# A minibinder for the helical face of a Streptomyces decarboxylase

The most distinctive residue of this site has no side chain. It is a glycine near the start of a helix, where the backbone lies open to an approaching partner. The target is 2-oxo-4-hydroxy-4-carboxy-5-ureidoimidazoline decarboxylase from Streptomyces, possibly one domain of it, and the binder has 63 residues. All structures and outcomes described here are computed, and none has been measured.

Target sequence: MSEESTLSRSRPMSRSMSGSRAAASRLDRLNTATADAAEAALLACCGSRRWARLIAAHRPYPDLEALLAAGDEASYDLTPADLDEALADESVVGHELPPAESLGSLAAHTALQAAHDAYERRFGHVFVICLDGLRREERLDRLLTGIRNRLGNERERERDNTAEELRRIARGRLVRLAANTSRSPDVPGFRIA

Starting binder: QAFDFPFTNREDQIRYLRIALKAADLYIELYERFNPSDDSPERYRAIKRQRAFFRRALREAER

Modelled complex:
Amino acid sequence: MSEESTLSRSRPMSRSMSGSRAAASRLDRLNTATADAAEAALLACCGSRRWARLIAAHRPYPDLEALLAAGDEASYDLTPADLDEALADESVVGHELPPAESLGSLAAHTALQAAHDAYERRFGHVFVICLDGLRREERLDRLLTGIRNRLGNERERERDNTAEELRRIARGRLVRLAANTSRSPDVPGFRIA
Amino acid sequence: QAFDFPFTNREDQIRYLRIALKAADLYIELYERFNPSDDSPERYRAIKRQRAFFRRALREAER
């Protein structure tokens, strides 16, 4: 996959990119973006404006590990209001579930809908849980077990759990933002691909 | 039909039945402990019947 789709002659992008791997090109885009563009991309990872500003302000990052460390530090610095802002931007966990094509899927959907409703009534925000790294069949079990166990937590303990799960979710989104793992071909004229 | 299983593979059938049981148990626990917002006794009773069926089916599949 040769990637030299260069119908435009390039003013400064000479053959310095002939290293065969474009692993740093997404991170380079984040590092060199305007503050507004960087913050917008980072808000897709976590809906706290302060989180996004903190990470954008400490650019450039020399590698993915440095970016992820900055993301973790920004997550630990969130105030309760910042956490509420981030949670308001999150969707109900359940779109990873398979379509209701069997009795088992229908029962799980029904139980999760009731559990999400009970959770939001009790804690005042959506339930979030990181499912990264799990196979598809493991995700439903993790979700059912997780929401059941966390429904029984004290409010303060559950706020801590929520913050940690959101940190893990945001971290996975940062990896996907900055790593060169895209399998889609570039669209001419688009800056992100 | 409501009790049809999606697979003929016994390993996959057992996996589905365990998840279905966990989901049914969760719903029943929520109804009994938290009084869910939909307050649907009919659904509660139906899920309890489904749980009994899932328990029996799982015992047979694991035999």

The glycine is target G104, and its helix continues through A107, A108, A111, A114 and A115. A second stretch of target helix carries L140 and L144 among the charged E137, D141 and R148. The binder lays its helix 1 along both, while its helix 2 reaches target L103 and T110. Each trial applies one or more swaps to the template, the best design so far, and is compared with it.

## Around L103 and the binder's first loop

Trial 1 is F5->K + Q50->W. Binder F5 lies in a loop with no lasting target contact, and Q50, on helix 2, only grazes target L103. Predicted affinity rises sharply, and this design becomes the template. W50 rests against target L103, L106 and A107, and binder F54 gains contact with G104, while K5 stays clear of the target. A broad indole ring probably covers this nonpolar patch better than a polar glutamine, although neither swap is tested alone.

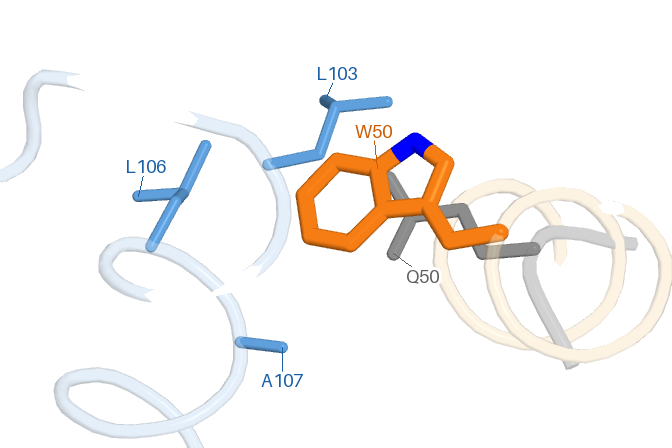
Q50->W beside target L103, L106 and A107, with the old side chain in gray, the new one in orange and target residues in blue. Only one of the repeated predictions is pictured each time, with dashes for its possible hydrogen bonds; the description keeps to bonds found in a majority of the models.

Trial 2, F3->L, replaces a loop phenylalanine that lies against target G104 and S105. Predicted affinity holds about level, and the template stays. L3 makes no consistent contact, which suggests that the ring's contribution is small.

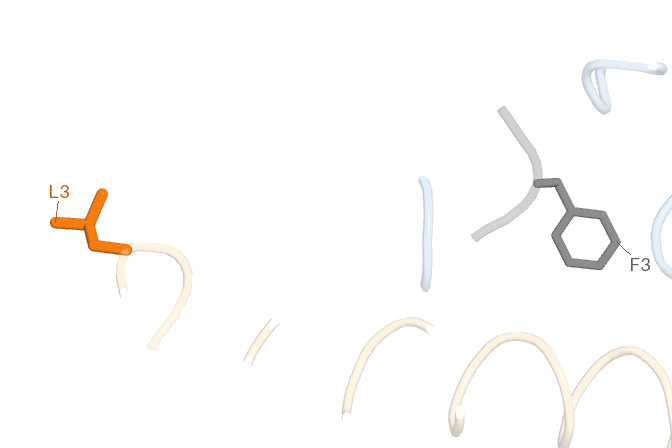
F3->L, with the old binder overlaid on the new pose and no target residue near enough to draw.

## Helix 1 along the alanine-rich face

Trial 3 combines F3->E + A23->P. Binder F3 touches target G104 and S105, and A23 sits in the middle of helix 1 against A107, A108 and L144. Predicted affinity falls steeply. The variant has no reliable pose, so its contacts cannot be read. Proline lacks the backbone NH needed for helical hydrogen bonding and may distort helix 1, though the new glutamate could also contribute.

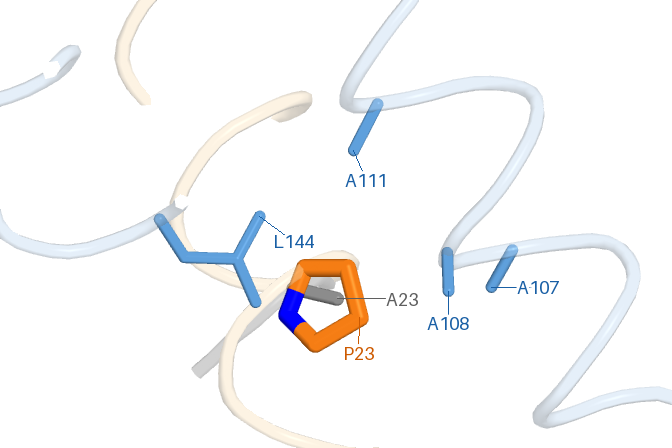
A23->P with target A107, A108, A111 and L144.

In trial 4, A23->K + L30->F, the swaps replace that same alanine and a binder leucine that meets target A114 and A115. The result is a large fall in predicted affinity, with no dependable placement of the binder. Lysine would bring a long, charged side chain into a close nonpolar contact, and phenylalanine may be too bulky. Either could be responsible.

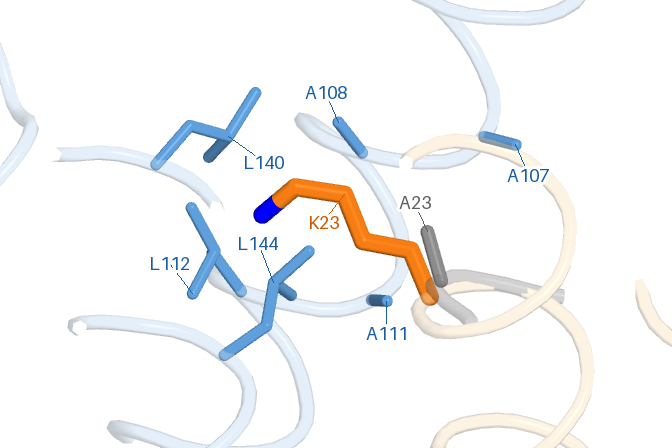
A23->K overlaid on the template's pose, among target A107, A108, A111, L112, L140 and L144.

Trial 5 takes R15->E + Y16->F at the start of helix 1. Binder R15 leans on target E137, while Y16 lies against G104 and hydrogen-bonds to its backbone and to S102. Predicted affinity falls, clearly but not steeply. E15 still touches E137 and forms a salt bridge with target R135, and binder I19 also reaches E137. F16, which lacks the tyrosine hydroxyl, keeps no stable contact. The lost hydrogen bonds plausibly outweigh the new salt bridge, but placing a glutamate beside the acidic E137 may have its own cost.

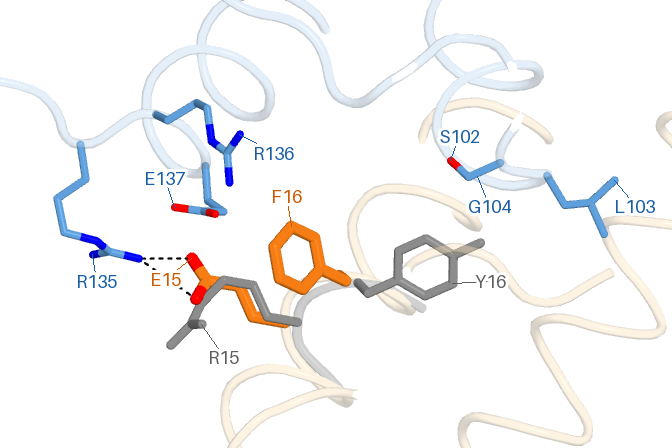
R15->E + Y16->F with target S102, L103, G104, R135, R136 and E137.

Trial 6 is E29->K + L30->Y, at the other end of the helix. Binder E29 forms a salt bridge with target R148, and L30 contacts A114 and A115. Predicted affinity falls heavily, and the binder's position becomes uncertain. Lysine would face R148 with a like charge, and tyrosine would put a large ring with a polar tip against the alanines. The two effects cannot be separated.

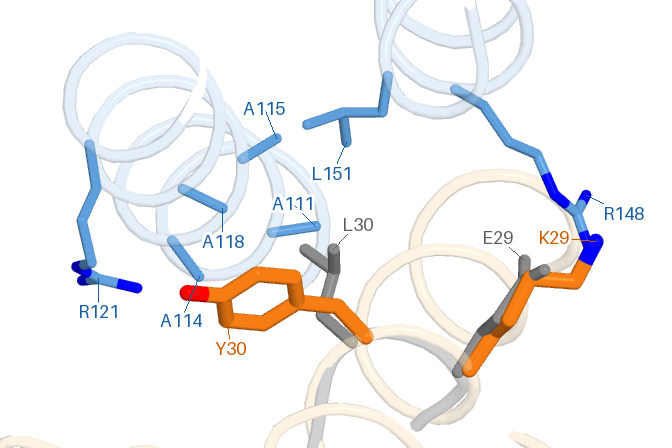
E29->K + L30->Y overlaid on the template's pose, near target A111, A114, A115, A118, R121, R148 and L151.

Trial 7 pairs I19->M + L30->P. Binder I19 rests on target L140 and D141, and L30 on A114 and A115. There is a steep fall in predicted affinity, and no trustworthy pose emerges. Proline is the likelier cause, since it removes the leucine's reach and tends to break helices, but methionine is not tested separately.

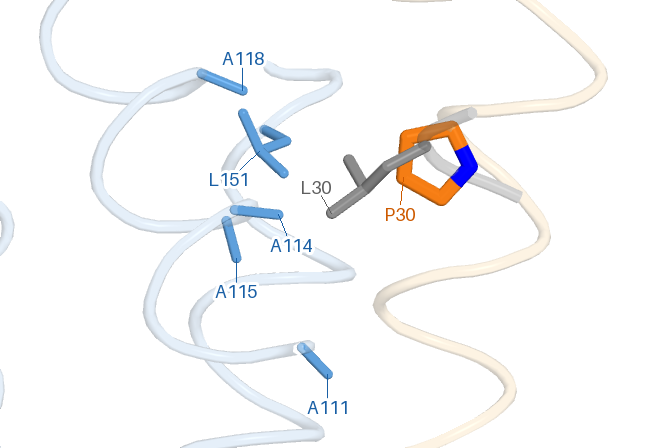
L30->P overlaid on the template's pose, with target A111, A114, A115, A118 and L151.

## The charged flank and the edge near S102

Trial 8 is the single swap I19->T, at the binder position touching target L140 and D141. Predicted affinity rises, and T19 joins K5 and W50 in the template. Threonine keeps the contact with L140 and gives up the one with D141. A smaller, partly polar side chain may suit this border between a leucine and an acid, but no new contact explains the gain.

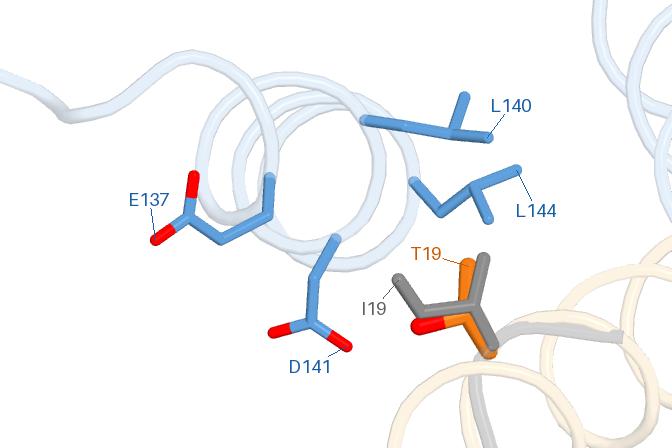
I19->T with target E137, L140, D141 and L144.

Trial 9, E29->D, shortens the binder acid that pairs with target R148. Predicted affinity is essentially unchanged, so E29 is retained. D29 forms the same salt bridge, probably because the long, flexible arginine can meet either carboxylate.

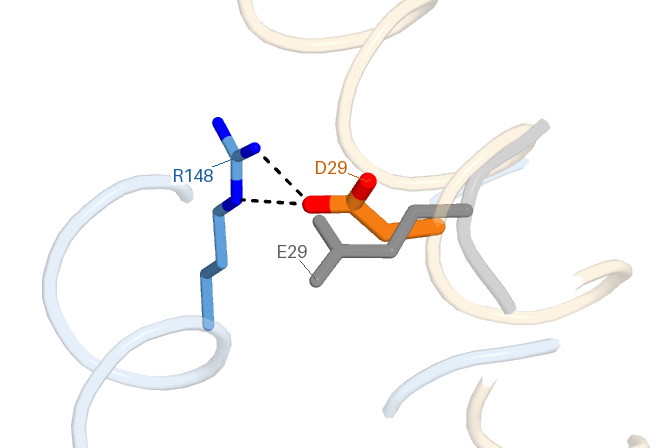
E29->D opposite target R148.

Trial 10, A2->K, alters a binder loop residue that only brushes target S102. Predicted affinity scarcely moves, and the template stands. K2 has no persistent contact, as would be expected of a position largely exposed to solvent.

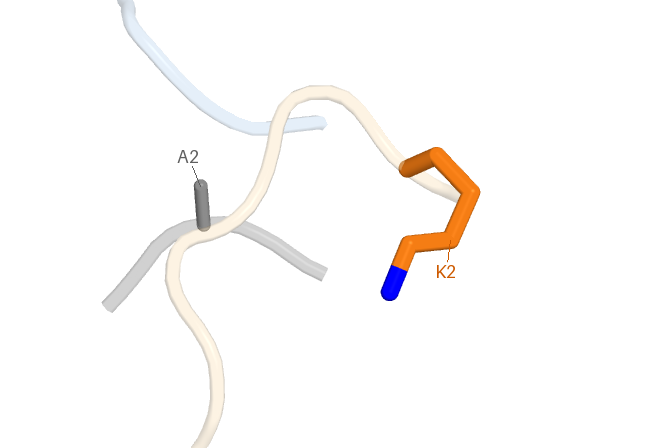
A2->K, with the old binder overlaid on the new pose and no target residue within drawing range.

## The middle of helix 1, between G104 and L144

Trial 11 introduces A20->H + S37->D. Binder A20 lightly touches target G104 and A107, whereas S37, in a loop, has no regular contact. Predicted affinity falls by a wide margin. H20 settles on G104, D37 stays off the target, and T19 picks up D141. Meanwhile, binder Y16 loses its packing and backbone hydrogen bond at G104, and A23 loses A107. The histidine appears to displace its neighbours, though this trial alone cannot exclude an effect of D37.

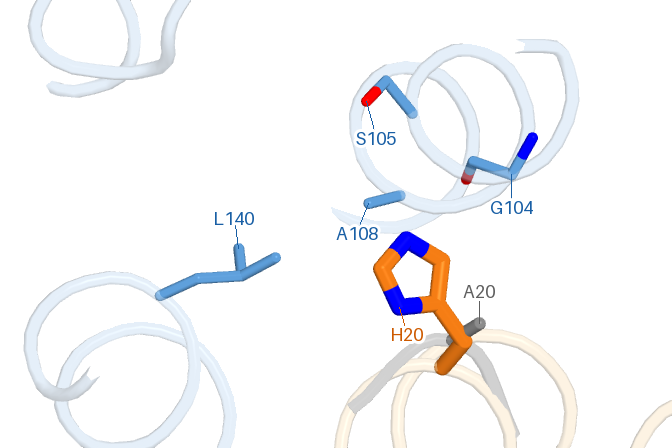
A20->H with target G104, S105, A108 and L140.

Trial 12 is A20->H + E29->D, replacing the alanine near target G104 and A107 and the glutamate bridged to R148. Again predicted affinity falls sharply. H20 lies on G104, the same Y16 and A23 contacts disappear, and D29 now only skims R148. Since D29 alone makes little difference, histidine is the probable cause, perhaps shifting the helix beyond the shorter acid's reach.

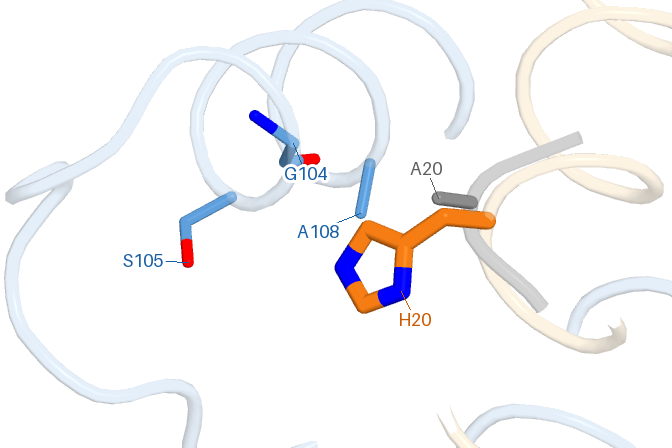
A20->H beside target G104, S105 and A108.

Trial 13 combines A2->S + K22->R. Binder A2 grazes target S102, while K22 lies against D141 and L144, forms a salt bridge with D141 and hydrogen-bonds to T145. Predicted affinity stays about the same, and neither swap is carried forward. S2 makes no lasting contact. R22 keeps the packing and salt bridge at D141 but loses L144 and T145, which suggests that charge pairing is the main role of this position.

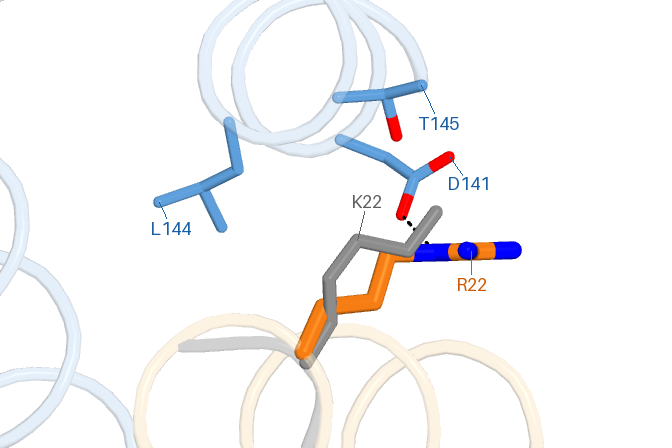
K22->R with target D141, L144 and T145.

In trial 14, A23->V + L30->Y, binder A23 starts against target A107, A108 and L144, and L30 against A114 and A115. A large fall in predicted affinity follows, without a credible pose. Valine branches close to the backbone and may crowd the space that alanine fits. However, Y30 also appears in the steep fall of trial 6, so valine's share is unknown.

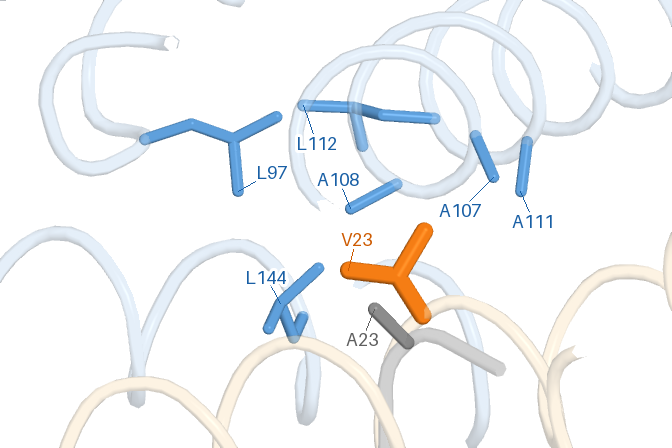
A23->V among target L97, A107, A108, A111, L112 and L144.

Trial 15 makes A20->H alone, at the light contact with target G104 and A107. Predicted affinity falls far below the template's. H20 again sits on G104, while binder Y16 loses its backbone hydrogen bond there, A23 loses A107 and L26 loses A111. Histidine is therefore sufficient for a large loss. The slight contact of A20 probably marks a narrow gap, in which a ring wedges the helices apart.

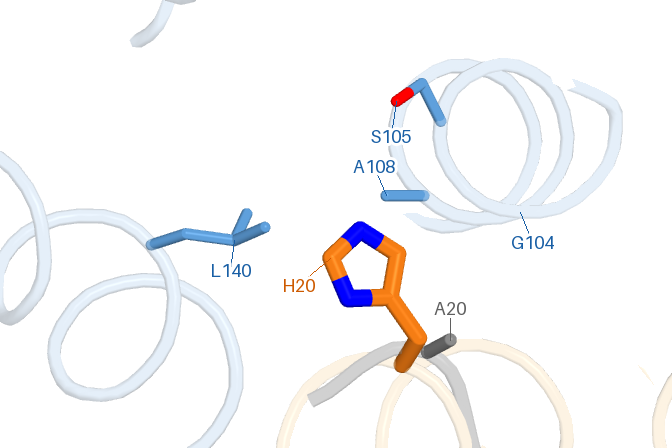
A20->H near target G104, S105, A108 and L140.

## The interface as a whole

The best design is that of trial 8, carrying F5->K + I19->T + Q50->W. Its interface is modelled with confidence, and its predicted affinity is far above that of the starting binder.

Final binder: QAFDKPFTNREDQIRYLRTALKAADLYIELYERFNPSDDSPERYRAIKRWRAFFRRALREAER

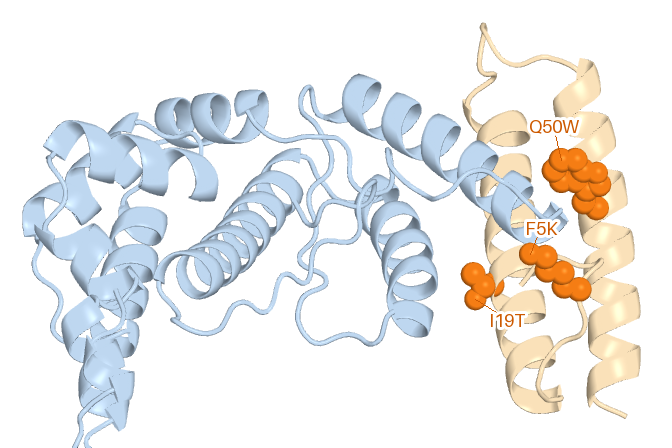
The final complex, with the target in pale blue, the binder in pale orange and the side chains that differ from the start as orange spheres.

The predictions favor a binder helix that lies close against the target's glycine and alanines. That means a small residue at binder position 20 and, on the evidence of paired swaps only, alanine at 23 and leucine at 30. Binder L26 and Y27 extend this contact around target A111, and R43 and I47 meet T110, though none of these four is varied. Aromatic side chains appear to suit the G104 end, where Y16 supplies hydrogen bonds and W50, alongside F54, covers the patch around L103.

On the charged flank, the predictions favor threonine over isoleucine at binder position 19, and are consistent with lysine or arginine at 22 facing target D141 and either acid at 29 facing R148. Loop positions 2 and 3 tolerate modest changes. The clearest thing to avoid is a bulky residue such as histidine at 20. Less certainly, the predictions argue against proline in helix 1, larger side chains at 23 or 30, a positive charge opposite R148, and loss of the Y16 hydroxyl.